# Designing a minibinder against a bacterial DUF4411 family protein

Target, a bacterial DUF4411 family protein: MAQYQNVVGWAQSRSGHYTSAAITEFLSTTEADAFLVAYAMKYREVKIVTKESSNPNMKNRIKLPEPCDAFGIQYCNLITMFREINERF

Starting binder: SPSEGRYIPAEPAEAIVEEIERLAEANLPADIARELRELIRRYRRGDGMSFAEFIRLAARIVARLQ

All structures and binding outcomes here are computed predictions, and none has been measured.

## Design 1: R6→L and E11→Y

What happens when two charged loop residues of the starting binder become leucine and tyrosine?

Prediction: The design ranks about the same, so the starting binder remains the current lead. L6 keeps the backbone hydrogen bond to target K47, which needs no particular side chain. Y11 loses glutamate's hydrogen bonds to target T50 and the K51 backbone but still rests against both residues, which may be enough.

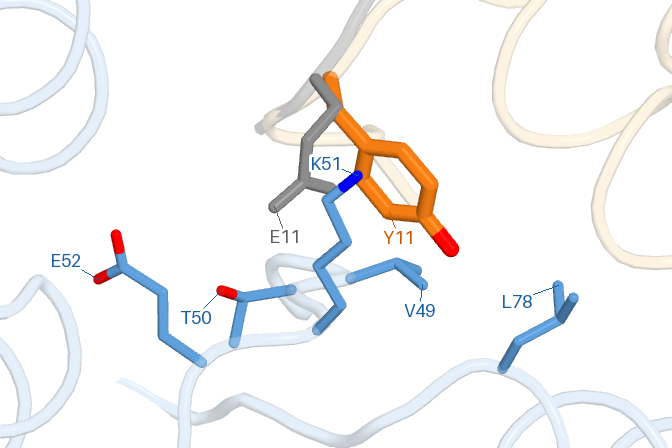
E11→Y, with the old side chain gray, the new one orange and target residues, including T50 and K51, blue. The close-ups each come from a single predicted structure, whose polar contacts are dashed; the discussion ignores those that don't recur across predictions.

## Design 2: R6→P

How does proline fare at loop position 6?

Prediction: Expected affinity is essentially unchanged, and the lead stays. The backbone hydrogen bond to target K47 survives, and the proline ring adds contact with target V46 to no evident benefit.

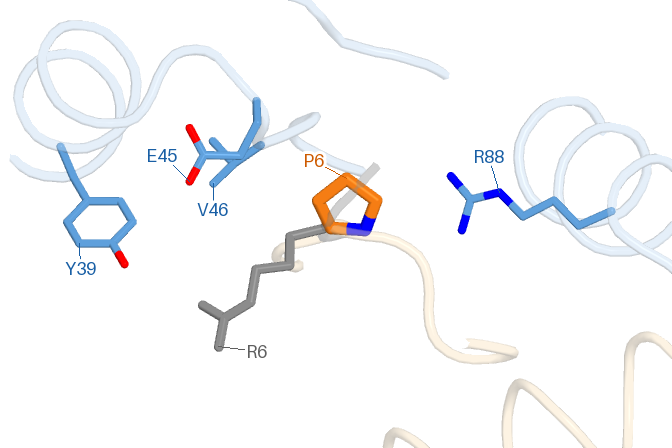
R6→P with target Y39, E45, V46 and R88.

## Design 3: I20→V

Does removing one carbon from a side chain in the binder's first helix matter?

Prediction: The mutation is expected to enhance affinity, and this design becomes the current lead. Isoleucine and valine both lie against target F82. The smaller residue may fit more comfortably beside that ring, though the contacts alone do not explain the gain.

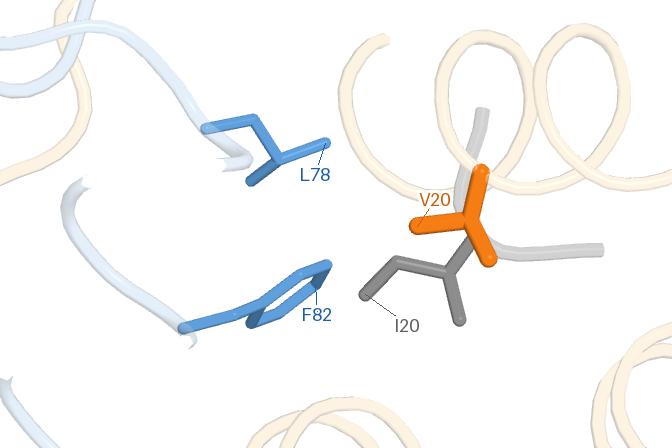
I20→V with target L78 and F82.

## Design 4: E11→V

What follows when the loop glutamate becomes valine?

Prediction: This is a poorer predicted binder, and it is set aside. E11 hydrogen-bonds to target T50 and the K51 backbone, whereas V11 makes no lasting contact. Binder I16 also loses its hold on target L78. Valine's side chain cannot form those bonds and seems too short to compensate by packing, as tyrosine may have done.

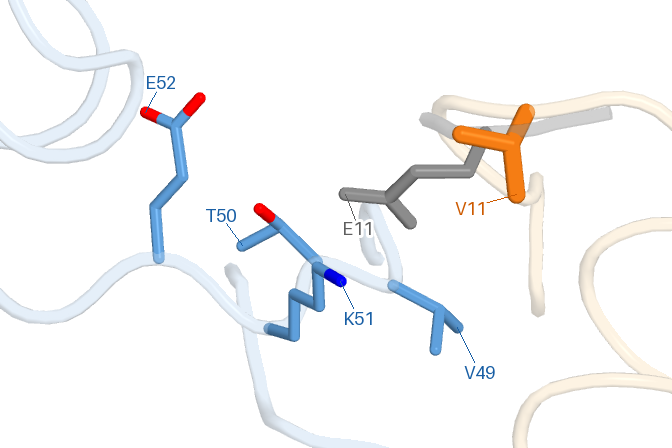
E11→V with target V49, T50, K51 and E52.

## Design 5: E11→R, I16→Y, L23→P and A59→Y

How does the binder respond to one loop mutation and three in its helices?

Prediction: It ranks far worse, leaving the lead in place. In the lead, E11 bonds to target T50 and K51, I16 touches target L78, L23 touches target I79, and A59 meets target F82, I85 and N86. The variant cannot be placed reliably on the target. Proline may disrupt the first helix and the tyrosines may crowd the interface, but no single cause is isolated.

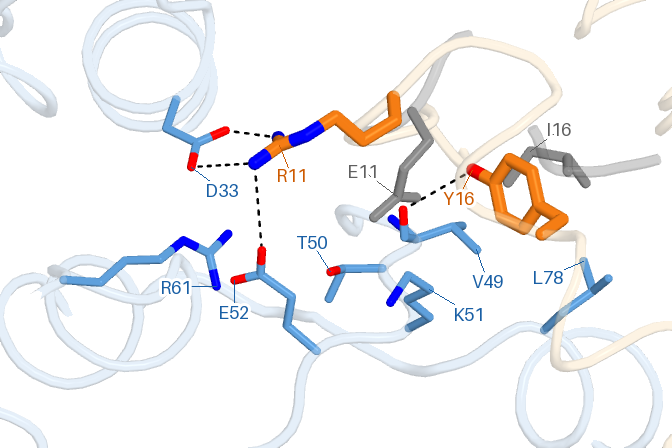
E11→R and I16→Y with target residues including T50, K51 and L78.

## Design 6: P9→V, A10→P, I55→V and R60→G

What comes of altering the binder's strand, the adjoining loop and the third helix together?

Prediction: The combination underperforms in silico and is dropped. V9 packs against target V49, but P10, lacking an amide hydrogen, loses alanine's backbone bond to that residue and touches target L36 instead of T50. V55 keeps target F82 but loses M81, while position 60 still only grazes target N86. Binder I8 also loses target L36, and E11 its bond to target K51. The missing backbone bond is one plausible cause among several.

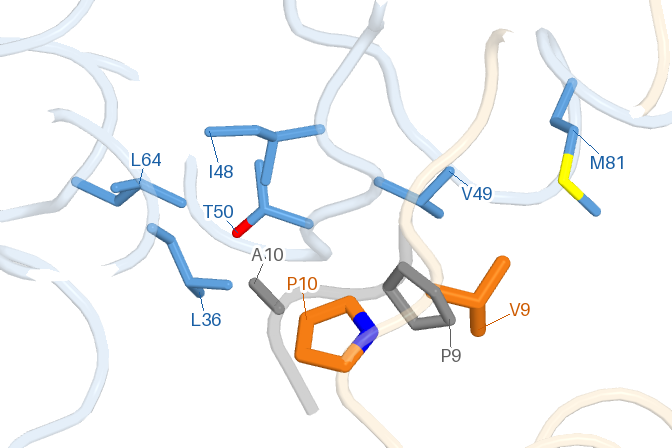
A10→P and P9→V with target residues including L36, V49 and T50.

## Design 7: Y7→E

What is the effect of glutamate in place of the strand's tyrosine?

Prediction: It is expected to reduce affinity sharply, so Y7 stays. The tyrosine lies against target K47, V49, C76, M81 and I85 and hydrogen-bonds to target E84. With glutamate, no dependable binding arrangement emerges. A negative charge probably suits neither this largely nonpolar patch nor the acidic E84.

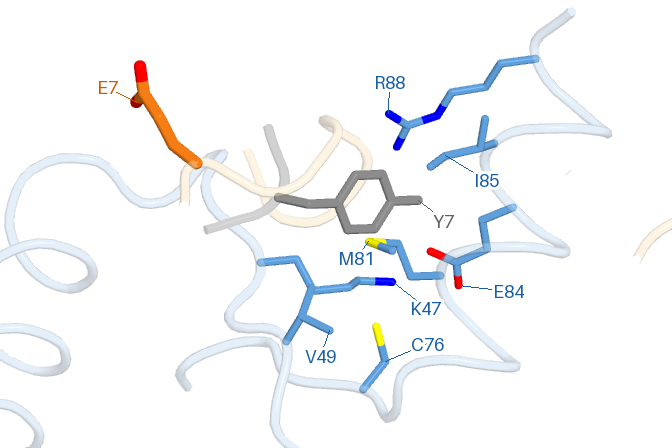
Y7→E, laid onto the earlier design's pose, with target residues including V49, M81 and E84.

## Design 8: Y7→E, A10→R, A13→L and L23→N

How does the same glutamate fare alongside three other mutations?

Prediction: The design is a far poorer predicted binder and is discarded. Its position on the target is uncertain. Besides Y7, it replaces A10, which meets target V49 and T50, and L23, which meets target I79; A13 has no stable contact to lose. Y7→E is severely damaging by itself, so the others cannot be judged.

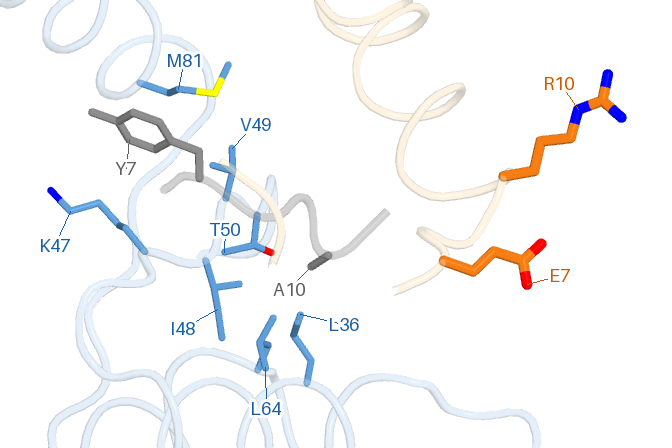
Y7→E and A10→R, laid onto the earlier design's pose, with target residues including K47, V49 and T50.

## Design 9: R6→P and P9→F

What if the loop gains a proline while the strand trades one for phenylalanine?

Prediction: The pair outperforms the lead in silico, and both mutations carry forward. P6 exchanges a salt bridge with target E45 for contact with V46 and keeps the backbone bond to K47. Where P9 only brushes target L36 and V49, F9 settles against V49 and M81. Binder I8 gains target I48, while Y7 loses target C76. Since R6→P alone is neutral in design 2, the likelier contributor is phenylalanine covering nonpolar surface.

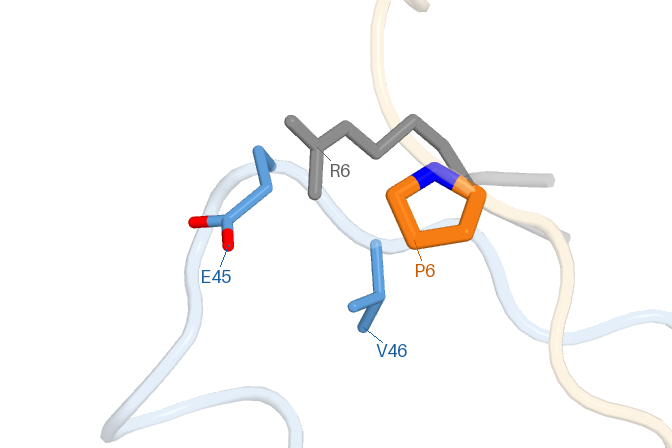
R6→P with target E45 and V46.

## Design 10: E25→N

Does removing a negative charge from the first helix make a difference?

Prediction: The design ranks about level with the lead and is not adopted. Neither residue at position 25 steadily touches the target. Elsewhere, binder E11 gains packing and a hydrogen bond with target T50 but also approaches the like-charged target E52.

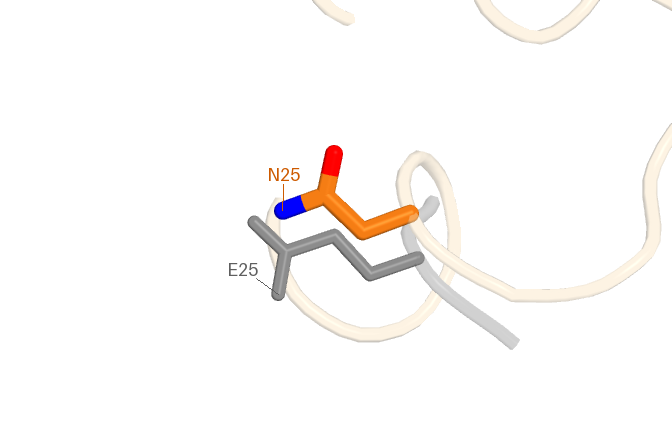
E25→N, with no target residue near enough to draw.

## Design 11: S1→A, E11→P, A59→K and A63→V

What results from two loop mutations plus larger residues in the third helix?

Prediction: The design underperforms badly in silico, and the lead stands. S1 has no stable contact, but E11 engages target K51, A59 nestles against target F82 and I85, and A63 meets target N86. The variant yields no trustworthy pose. Lysine may be too long and polar for position 59, or proline may distort the loop; their effects cannot be separated.

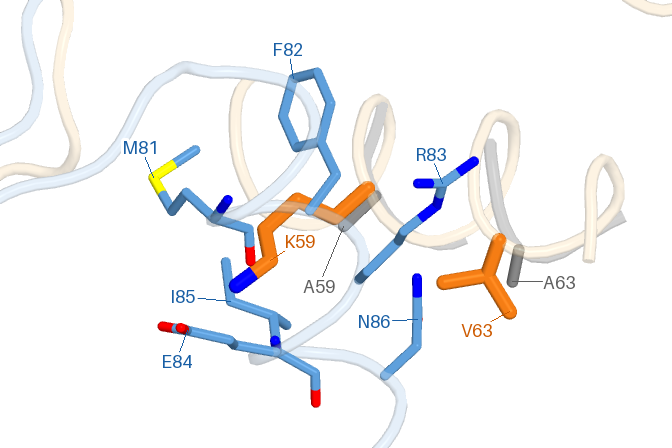
A59→K and A63→V, laid onto the earlier design's pose, with target residues including F82, I85 and N86.

## Design 12: S3→A, R22→E, E25→N and N27→P

How do mutations lying mostly outside the interface affect the binder?

Prediction: Together they give a better predicted binder, which becomes the current lead. A3 loses serine's contact with target K47, and the other positions make no steady contact before or after. Binder E19 newly packs against target K51. An indirect effect on the binder's shape is possible, but the contacts offer little explanation.

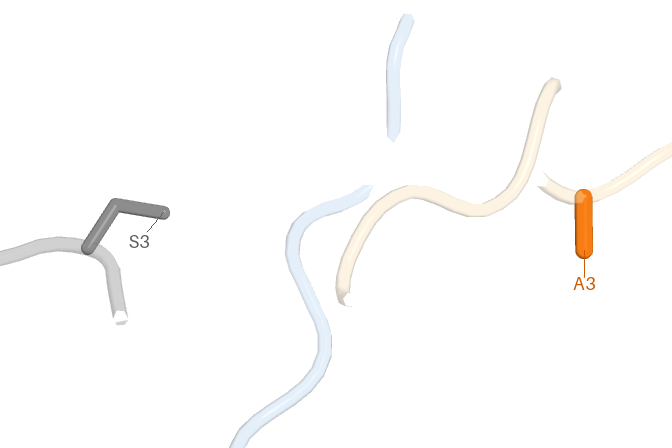
S3→A, with the old binder laid onto the new pose and no target residue near enough to draw.

## Design 13: P6→A, F9→L, E19→R and A59→V

What happens when these four interface residues change at once?

Prediction: The set is expected to reduce affinity greatly and is not kept. A6 retains the backbone bond to target K47, but L9 holds only target V49, losing M81. R19 loses target L78 and puts a positive charge beside K51. V59 still meets target F82 and I85, while packing replaces its backbone hydrogen bond to N86. Although binder Y7 regains target C76, repulsion, lost packing and crowding could all contribute.

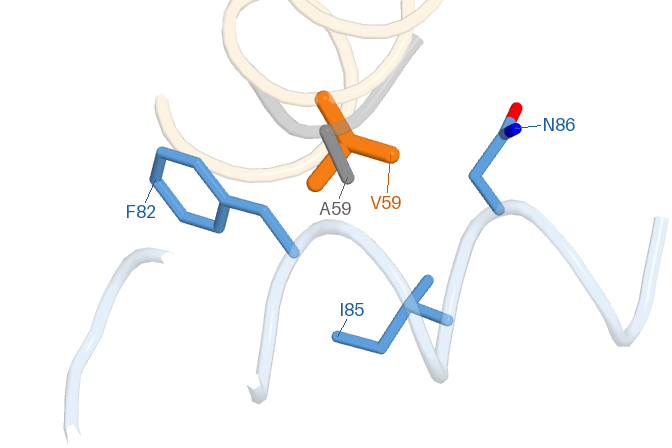
A59→V with target F82, I85 and N86.

## Design 14: P6→K

What does restoring a positive charge at position 6 do?

Prediction: Modelled affinity hardly moves, and P6 stays. Lysine keeps the backbone bond to target K47 and adds packing there, but sits near the positive target R88. Again, the backbone seems to matter more here than the side chain.

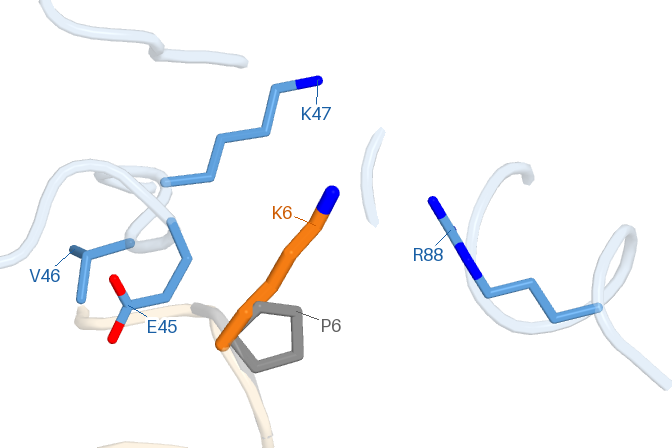
P6→K with target E45, V46, K47 and R88.

## Design 15: Y7→L

How does leucine compare with the strand's tyrosine?

Prediction: It ranks far worse, so the lead is unchanged. L7 keeps contact with target K47, V49 and M81 and adds I85, but cannot hydrogen-bond to E84. Binder I8 loses target I48, while E11 gains target T50 and nears the like-charged E52. Taken with Y7→E, this suggests that the site favors tyrosine's ring, its hydroxyl or both.

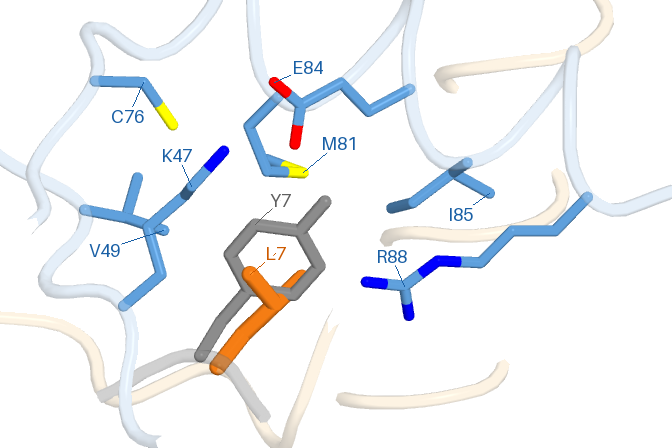
Y7→L with target residues including V49, M81, E84 and I85.

## Design 16: E11→L and A63→V

What is the result of making two positions more hydrophobic?

Prediction: The design is a poorer predicted binder and is passed over. E11 only grazes target K51 in this lead, and L11 has no lasting contact. Position 63 touches target N86 either way. These small differences do not explain the decline, although L11 echoes the disengaged V11 of design 4.

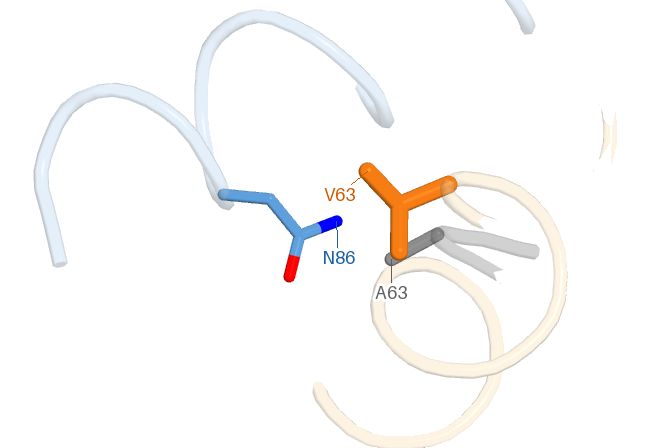
A63→V with target N86.

## Design 17: E11→W, E19→D, V20→Y and A58→L

How do three larger side chains and a shorter acid fare together?

Prediction: They underperform the lead by a wide margin in silico and are not retained. W11 goes beyond glutamate's faint contact to cover target V49, T50, K51 and L78. D19 forms a salt bridge with target K51 but loses L78. Y20 and L58 still meet target F82, yet binder I16, L23 and A63 lose target L78, I79 and N86, respectively. Extra bulk around F82 may push the helices away, though no mutation is isolated.

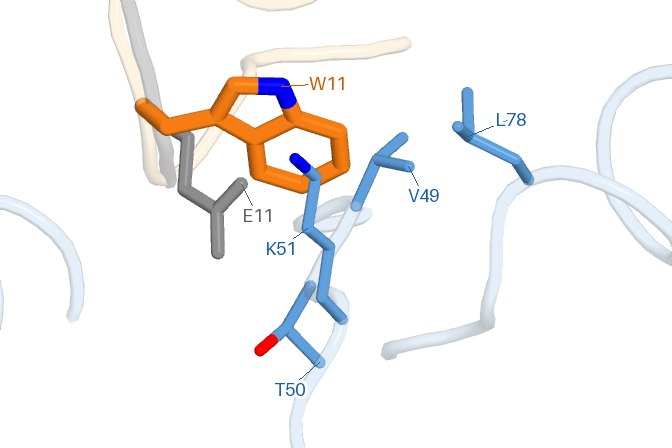
E11→W with target V49, T50, K51 and L78.

## The overall best design

Design 12 ranks best, and far better than the starting binder. It carries S3→A, R6→P, P9→F, I20→V, R22→E, E25→N and N27→P.

Final sequence: SPAEGPYIFAEPAEAIVEEVEELANAPLPADIARELRELIRRYRRGDGMSFAEFIRLAARIVARLQ

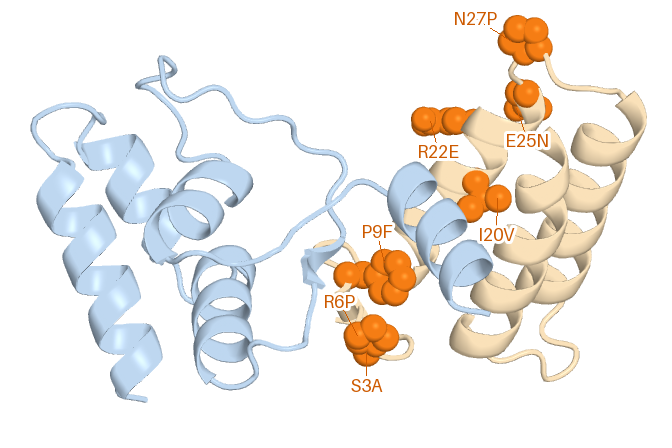
The final complex, with the target pale blue, the binder pale orange and side chains that differ from the start as orange spheres.

## What this target wants from a binder

The predictions favor a strand and flanking loops whose backbone, at binder positions 6, 8 and 10, pairs with target K47 and V49. Position 6 accepts varied side chains. Position 7 favors tyrosine, which combines nonpolar packing with a hydrogen bond to target E84. Hydrophobic I8 covers target L36, Y39, V46 and I48, and phenylalanine at 9 appears useful for reaching target M81.

On the helices, the predictions favor compact nonpolar residues around target F82, namely binder V20, A58 and A59, supported by I55 and V62. Binder I16 and E19 meet target L78, L23 meets target I79, and A63 meets target N86.

The clearest things to avoid are glutamate or leucine at 7 and valine at 11, where glutamate serves well. Less certain, because they appear only in combinations, are proline at 10, 11 or 23, a positive charge at 19, and larger residues at 58, 59 or 63. Position 20 prefers valine even to the slightly larger isoleucine.